A binder for this site on a YecA family protein from Roseobacteraceae faces a mixed chemical problem. Helices and loops present nonpolar side chains among acids, amides and backbone groups, and covering the former can strip water from the latter, which then need new hydrogen-bond partners.

Target sequence: MDQSDQELDRLNALLHALPAENMPMALSELDGYIVGVLACPEMIPPSEWLPQVWGETGEAEFPDQQSAEETVGAVMAHYNSVVEAITGSLWVEPIY

Starting antibody Fv: VH: EVQLVESGGGLVQPGGSLRLSCAASGYTPFLPHTNWVRQAPGKGLEWVGWINTVTGKTTYAADFKRRFTFSLDTSKSTAYLQMNSLRAEDTAVYYCAKPGNKGAPISWAFGVWGQGTLVTVSS VL: DIQMTQSPSSLSASVGDRVTITCSASQDTDFFLNWYQQKPGKAPKVLIYFTHYLQSGVPSRFSGSGSGTDFTLTISSLQPEDFATYYCQQSLVSSWTFGQGTKVEIK

Predicted complex (target, then binder):
């Protein structure tokens, strides 16, 4: 298992640790959601998309500040990796 | 590596107009947004707005919506900032910048900056 | 918009000193807080993103901490190349607001 598989396993575990009654996103849902956010013609800042990851209400229940930071950070690391994958495929040609 | 180069700055009288350019070159895995940030002499950084270089959509900070316009020339990999009705308060170094996504999580921090171009608005 | 206030506006320090700069936000930034260094005549460069992650190539003497509305940039042992102006920036909401800056000068 390479480094990226370990990071995905960690993200999956963090998502599963969120209260199930809030119906937080599974990892596969998060992937599609991030792609959708990035495809939007408007810039979507984290304040507008991130809460939906935690559940249908957009409310997160983290046991403490450290677990909030770890979970938000893991989601953002994955967001950045999706950005790299998409922009890498868009940058075969030197145009905007 | 991405490089950004601003140009088009200079001396202009109040009420005048000036068009700045942000030419992009190089390979990069980053968001397709070009941001404009300005800095008045001896002052801090001020976000002006951004343009999505794939879709052409724009967002402006409230103070600039009426006088500043972003545009693109995709054939030249260049974003433009058109400034109209210039005032002395618009005297600043103007930067273009892009969010970087290299390495660990990048939270929309601007990882790529041009060198800046000076605009002086004076009689 | 989220307003960002830095403290102090300027400070004087000697090589080897521990330097601490604070940044207060008008509302919770949810860890989306970045720090930039700017030297005279140069563009800013990112030092720290997402509160505490160091950008590639940034020396480990730089560290960031905080949460919610209150954040700190620390330089554990100031070096000659660290005399610069430092800015915080929130990246949670559109407008990408910067603090007014903190100038670190040689004593």

The prefixes H: and L: mark the antibody's heavy and light chains, target residues have no prefix, and numbering is sequential along each chain. All structures and effects described here are computed predictions, not measurements.

The starting antibody cannot be placed reliably on the target, so H:A104 in CDR-H3 has no defined contacts when the first design introduces H:A104T. Predicted binding is essentially unchanged. The threonine only grazes N80, apparently too little to anchor the loop, and alanine is kept.

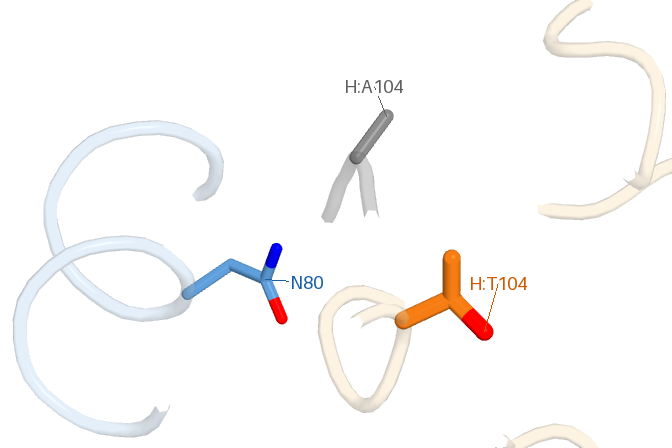
H:A104T near target N80, with the old binder overlaid on the new pose, the old side chain gray, the new one orange and the target blue. In every panel, a dashed line is a polar contact in that particular model; a bond that most other predictions lack is treated as absent in the text.

L:L92F replaces a CDR-L3 leucine, likewise without defined contacts. Predicted binding is greatly improved, and this becomes the best design so far. The phenylalanine rests against P46 and S47, while its backbone hydrogen-bonds to S47. Aromatic rings pack well on proline, which may hold this backbone in register.

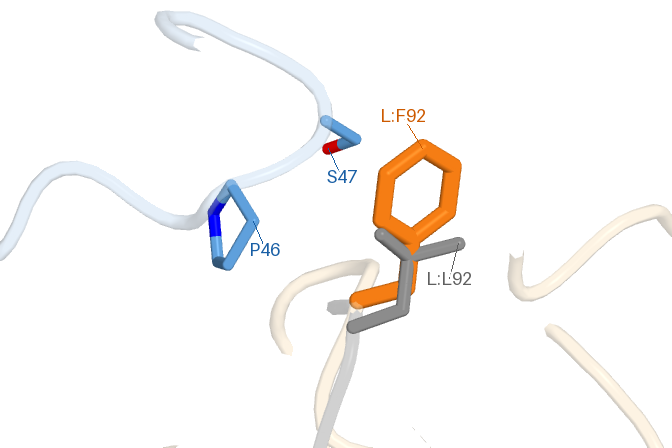
L:L92F beside target P46 and S47.

On that background, H:T28G+H:W108Y changes a CDR-H1 threonine with no persistent contact and a CDR-H3 tryptophan that lies against M43. The pair brings a large improvement in predicted binding and joins L:L92F in the best design so far. H:Y108 packs against M43, I44, P45, P46 and Y79, and hydrogen-bonds to W49, Y79 and the I44 backbone. H:G28 merely brushes T87, but neighboring H:P29 now meets E84, and H:H33 bonds to the backbone of P41 and M43. Tyrosine plausibly suits a nonpolar patch containing polar groups, and glycine may let CDR-H1 settle, though their contributions cannot be separated.

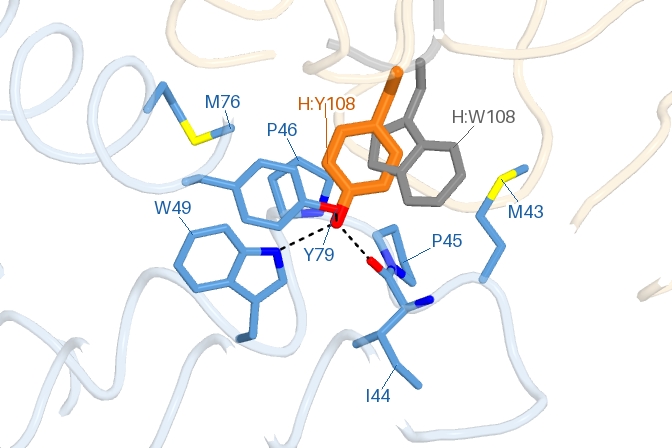
H:W108Y among target M43, I44, P45, P46, W49 and Y79.

H:T59N alters a CDR-H2 threonine that makes no lasting contact. Predicted binding is reduced. The asparagine finds no partner either, and despite new packing elsewhere, H:H33 loses its bonds to the target backbone and H:W50 leaves E42. The effect seems indirect, perhaps because β-branched threonine supports the local strand better.

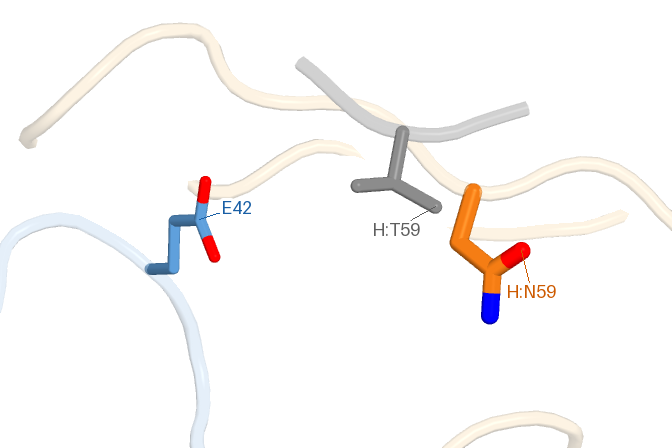
H:T59N near target E42.

In CDR-L1, L:F32Y adds a hydroxyl to a ring that contacts P46, L50, V72 and M76. Predicted binding is sharply reduced, and no reliable pose remains. These nonpolar side chains probably cannot compensate a hydroxyl for the water it loses on burial.

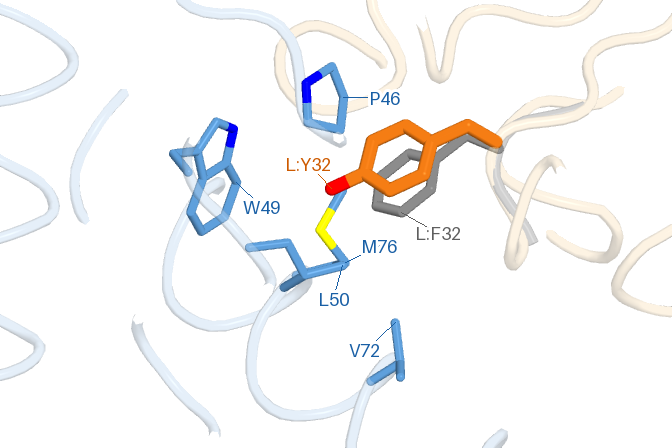
L:F32Y among target P46, W49, L50, V72 and M76.

L:F31Y makes the same substitution next door, where phenylalanine lies along Q65, A68 and E69. The result is reduced predicted binding. Tyrosine keeps E69 and hydrogen-bonds to the Q65 backbone, but no longer packs against Q65 or A68, and L:S67 also loses its packing with Q65. The new bond apparently does not repay the poorer fit.

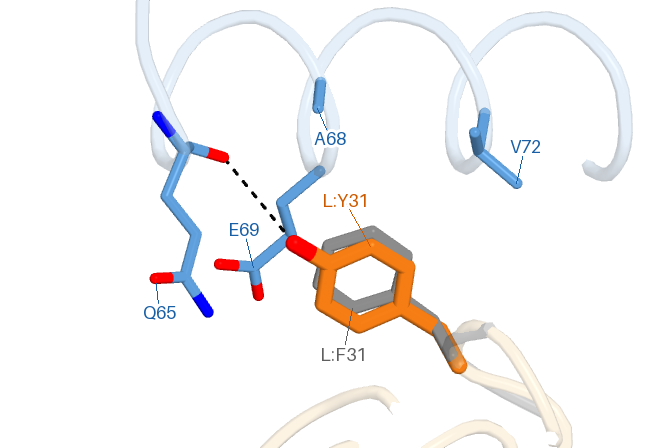
L:F31Y beside target Q65, A68, E69 and V72.

L:V93S replaces a CDR-L3 valine in glancing contact with P45 and S47. This reduces predicted binding. Serine touches the same residues just as lightly, yet the heavy chain loses contacts with P41, E42 and Y96. The local contacts do not explain the result.

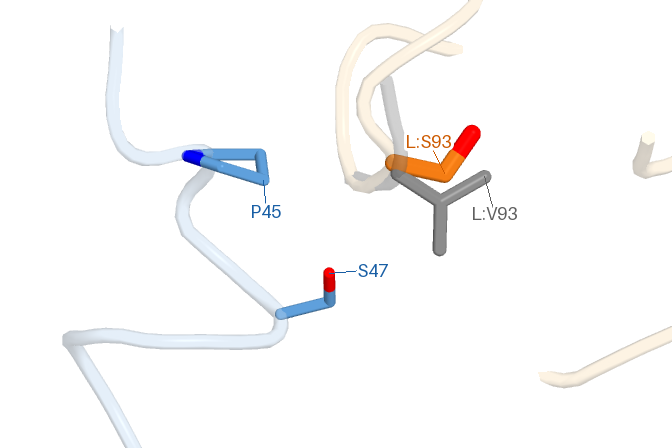
L:V93S near target P45 and S47.

H:A104D+H:P105I changes adjacent CDR-H3 residues, neither in regular contact with the target. Predicted binding is reduced. The aspartate remains unpaired, while the new isoleucine reaches N80 and H:I106 reaches M76. However, the hydrogen bonds from H:Y108 to I44 and from H:H33 to P41 disappear. Losing proline may loosen the loop, or added negative charge may suit this acidic target poorly.

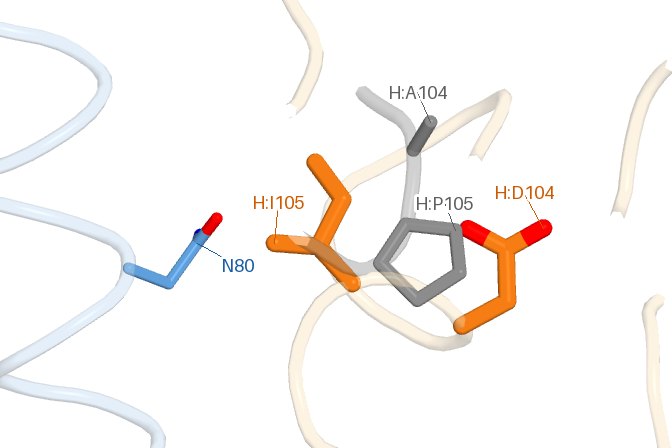
H:A104D+H:P105I near target N80.

H:V54G+L:V93S removes a CDR-H2 valine that skims P94 and Y96, together with the valine near P45 and S47. Predicted binding is greatly reduced. Glycine makes no stable contact, serine keeps its light ones, and the antibody shifts, parting H:P29 from E84 and breaking the H:H33 bonds. Since L:V93S alone costs less, H:V54G probably adds to the damage, perhaps through extra flexibility.

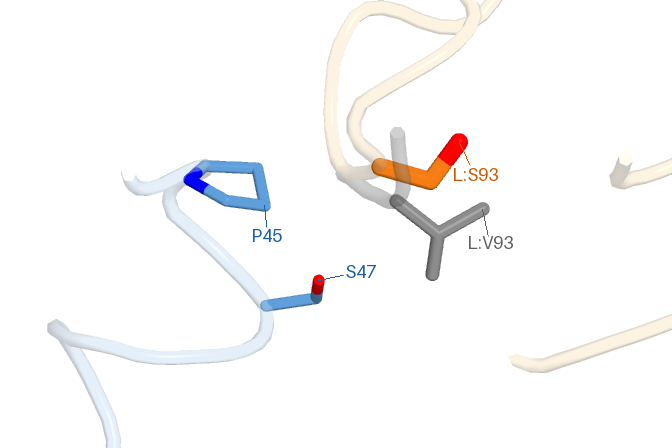
L:V93S in the double mutant, near target P45 and S47.

H:P99G targets the CDR-H3 proline that sits against M43. A reduction in predicted binding follows. Glycine gives up that contact, and the pose moves, with H:P29 losing E84 and H:H33 its bond to P41. Proline likely supplies both a surface for the methionine and a firm base for the loop.

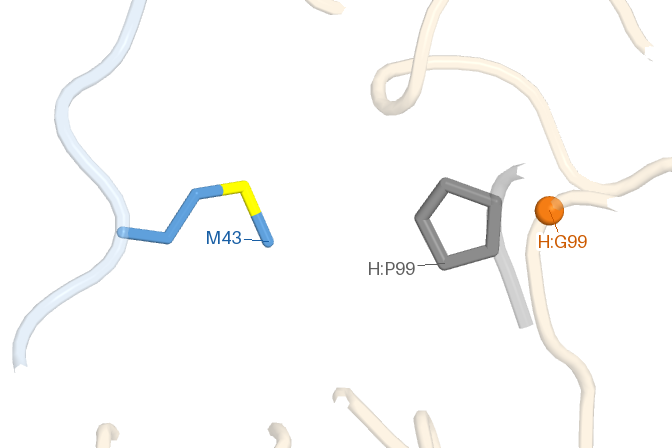
H:P99G beside target M43.

H:G56V adds a side chain at a CDR-H2 position with no consistent target partner. Predicted binding is reduced. Valine gains no contact, and the P41 backbone now bonds to H:T55 in place of H:H33. The turn may need a conformation that glycine adopts more easily than valine.

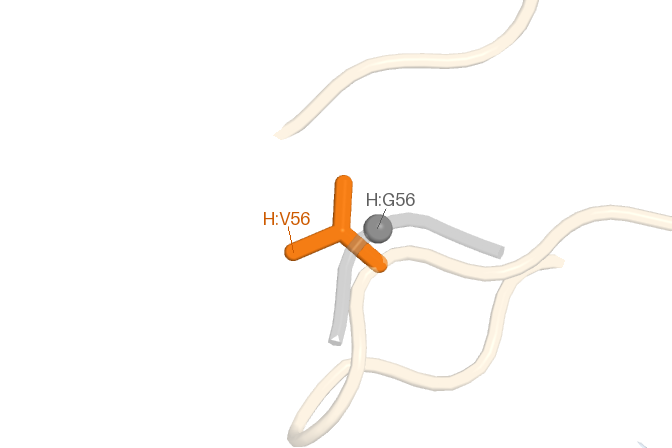
H:G56V, with no target residue close enough to show.

H:P29L exchanges the CDR-H1 proline that rests on E84. This strongly reduces predicted binding. Leucine finds no lasting contact, and in the shifted pose the H:H33 bonds and the packing of H:T74 on Y96 are lost, although H:T55 bonds to P41. Proline's constrained ring probably shapes the loop in a way leucine cannot.

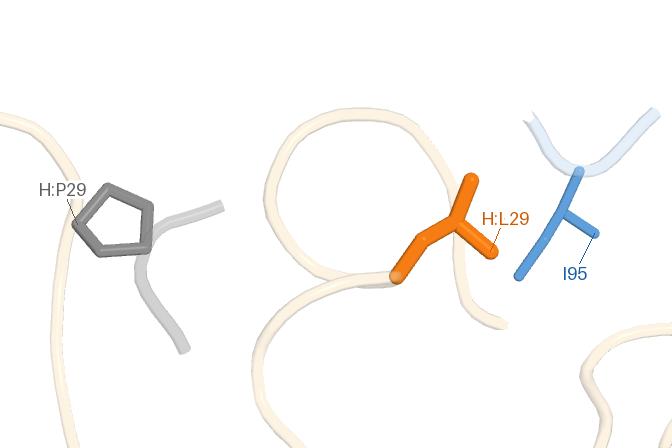
H:P29L near target I95, with the old binder overlaid on the new pose.

H:Y108F+L:F31Q removes the hydroxyl from the tyrosine bonded to I44, W49 and Y79, and replaces the ring lying along Q65, A68 and E69. Predicted binding is reduced by a wide margin. The pose changes, and H:F108 retains only P46, while L:Q31 contacts only E69, by packing and a bond to its backbone. The losses fit an anchoring role for the hydroxyl, but either mutation could account for much of the drop.

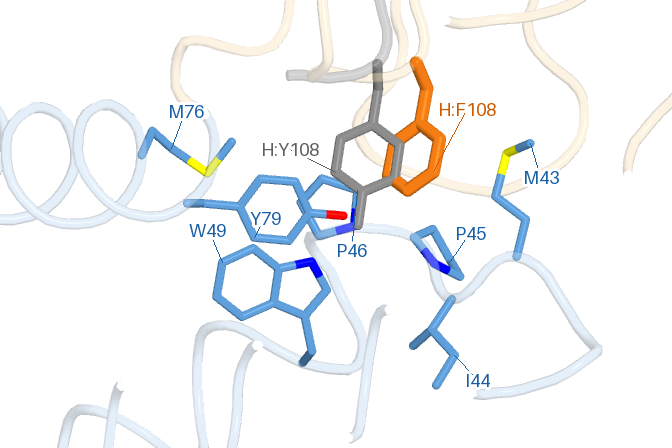
H:Y108F among target M43, I44, P45, P46, W49 and Y79.

H:Y27M replaces a CDR-H1 tyrosine at the fringe of W91 and V92. Predicted binding stays about level, and the mutation is not carried forward. Methionine holds no contact, suggesting that the ring's light touch contributes little.

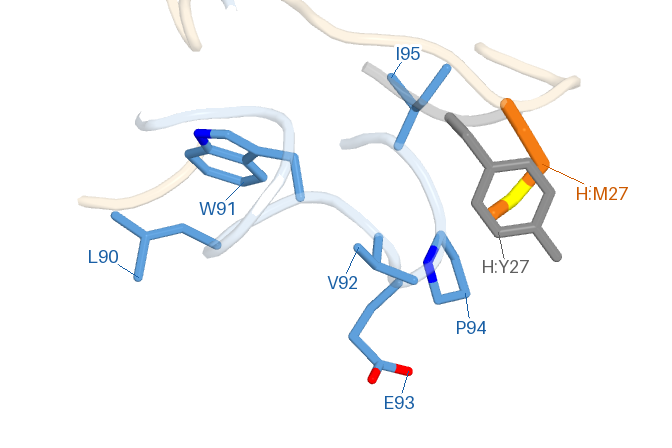
H:Y27M near target residues L90 to I95.

L:F31L puts an aliphatic side chain in place of the ring on Q65, A68 and E69. Predicted binding is reduced. Leucine keeps only E69, while L:F32 loses V72 and L:H52 loses its hydrogen bond to E69. Tyrosine, glutamine and leucine all forfeit packing on Q65 and A68, so the fit seems to depend on a flat, unsubstituted ring.

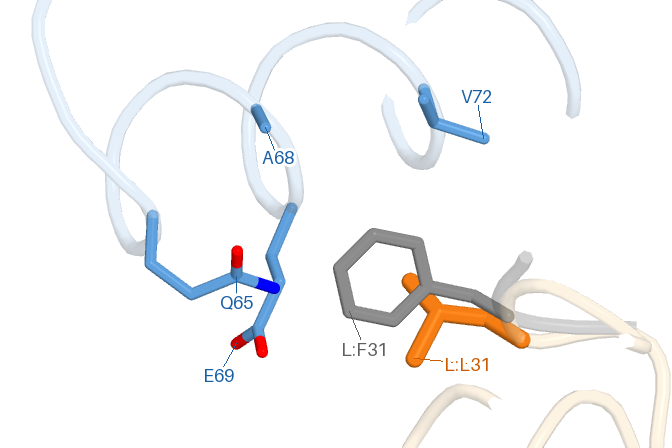
L:F31L beside target Q65, A68, E69 and V72.

H:G26E places an acid at a CDR-H1 glycine that just reaches V92. The design shows reduced predicted binding. Glutamate finds no steady partner, and the antibody repositions, gaining contacts with L38, A39 and L90 but losing others with E84, Y96 and P45. Altered backbone preferences or repulsion from the acidic target could be responsible.

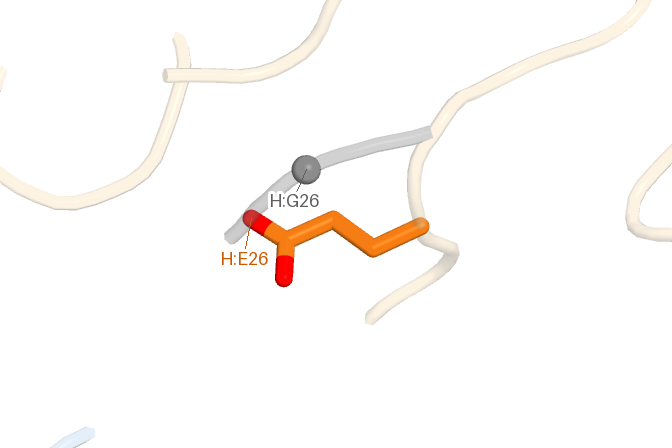
H:G26E, with the old binder overlaid on the new pose and no target residue close enough to show.

The best design overall is H:T28G+H:W108Y+L:L92F, with a confidently modelled interface and greatly improved predicted binding over the start.

Final sequence: VH: EVQLVESGGGLVQPGGSLRLSCAASGYGPFLPHTNWVRQAPGKGLEWVGWINTVTGKTTYAADFKRRFTFSLDTSKSTAYLQMNSLRAEDTAVYYCAKPGNKGAPISYAFGVWGQGTLVTVSS VL: DIQMTQSPSSLSASVGDRVTITCSASQDTDFFLNWYQQKPGKAPKVLIYFTHYLQSGVPSRFSGSGSGTDFTLTISSLQPEDFATYYCQQSFVSSWTFGQGTKVEIK

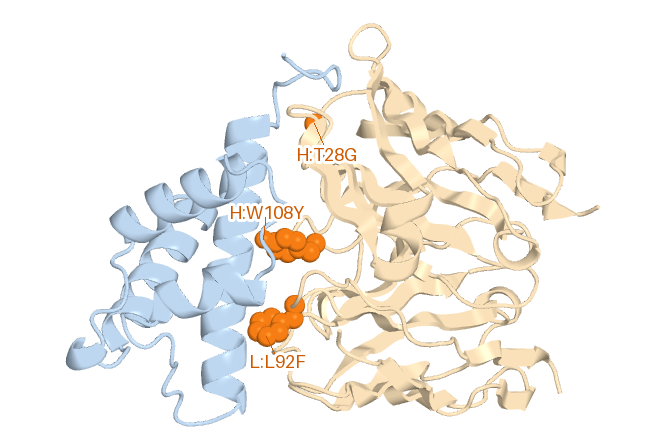
The final complex, with the target pale blue, the binder pale orange and the mutated side chains as orange spheres.

For this target, the predictions favor aromatic side chains matched to their surroundings. Tyrosine at H:108 covers M43 to P46 and has hydrogen-bond partners. Phenylalanine suits L:92 against P46 and S47, L:32 on the nonpolar patch around L50, V72 and M76, and L:31 along Q65 to E69. Around these rings, the favored interface has H:H33 bonded to the backbone of P41 and M43, a salt bridge from H:K57 to E42, and prolines at H:29 and H:99 against E84 and M43.

The predictions disfavor a hydroxyl on the L:31 or L:32 ring, and leucine in place of the L:31 ring. They also favor retaining those prolines, the glycines at H:26 and H:56, and the β-branched residues at H:59, L:93 and probably H:54. Several of these scarcely meet the target, but appear to position the residues that do.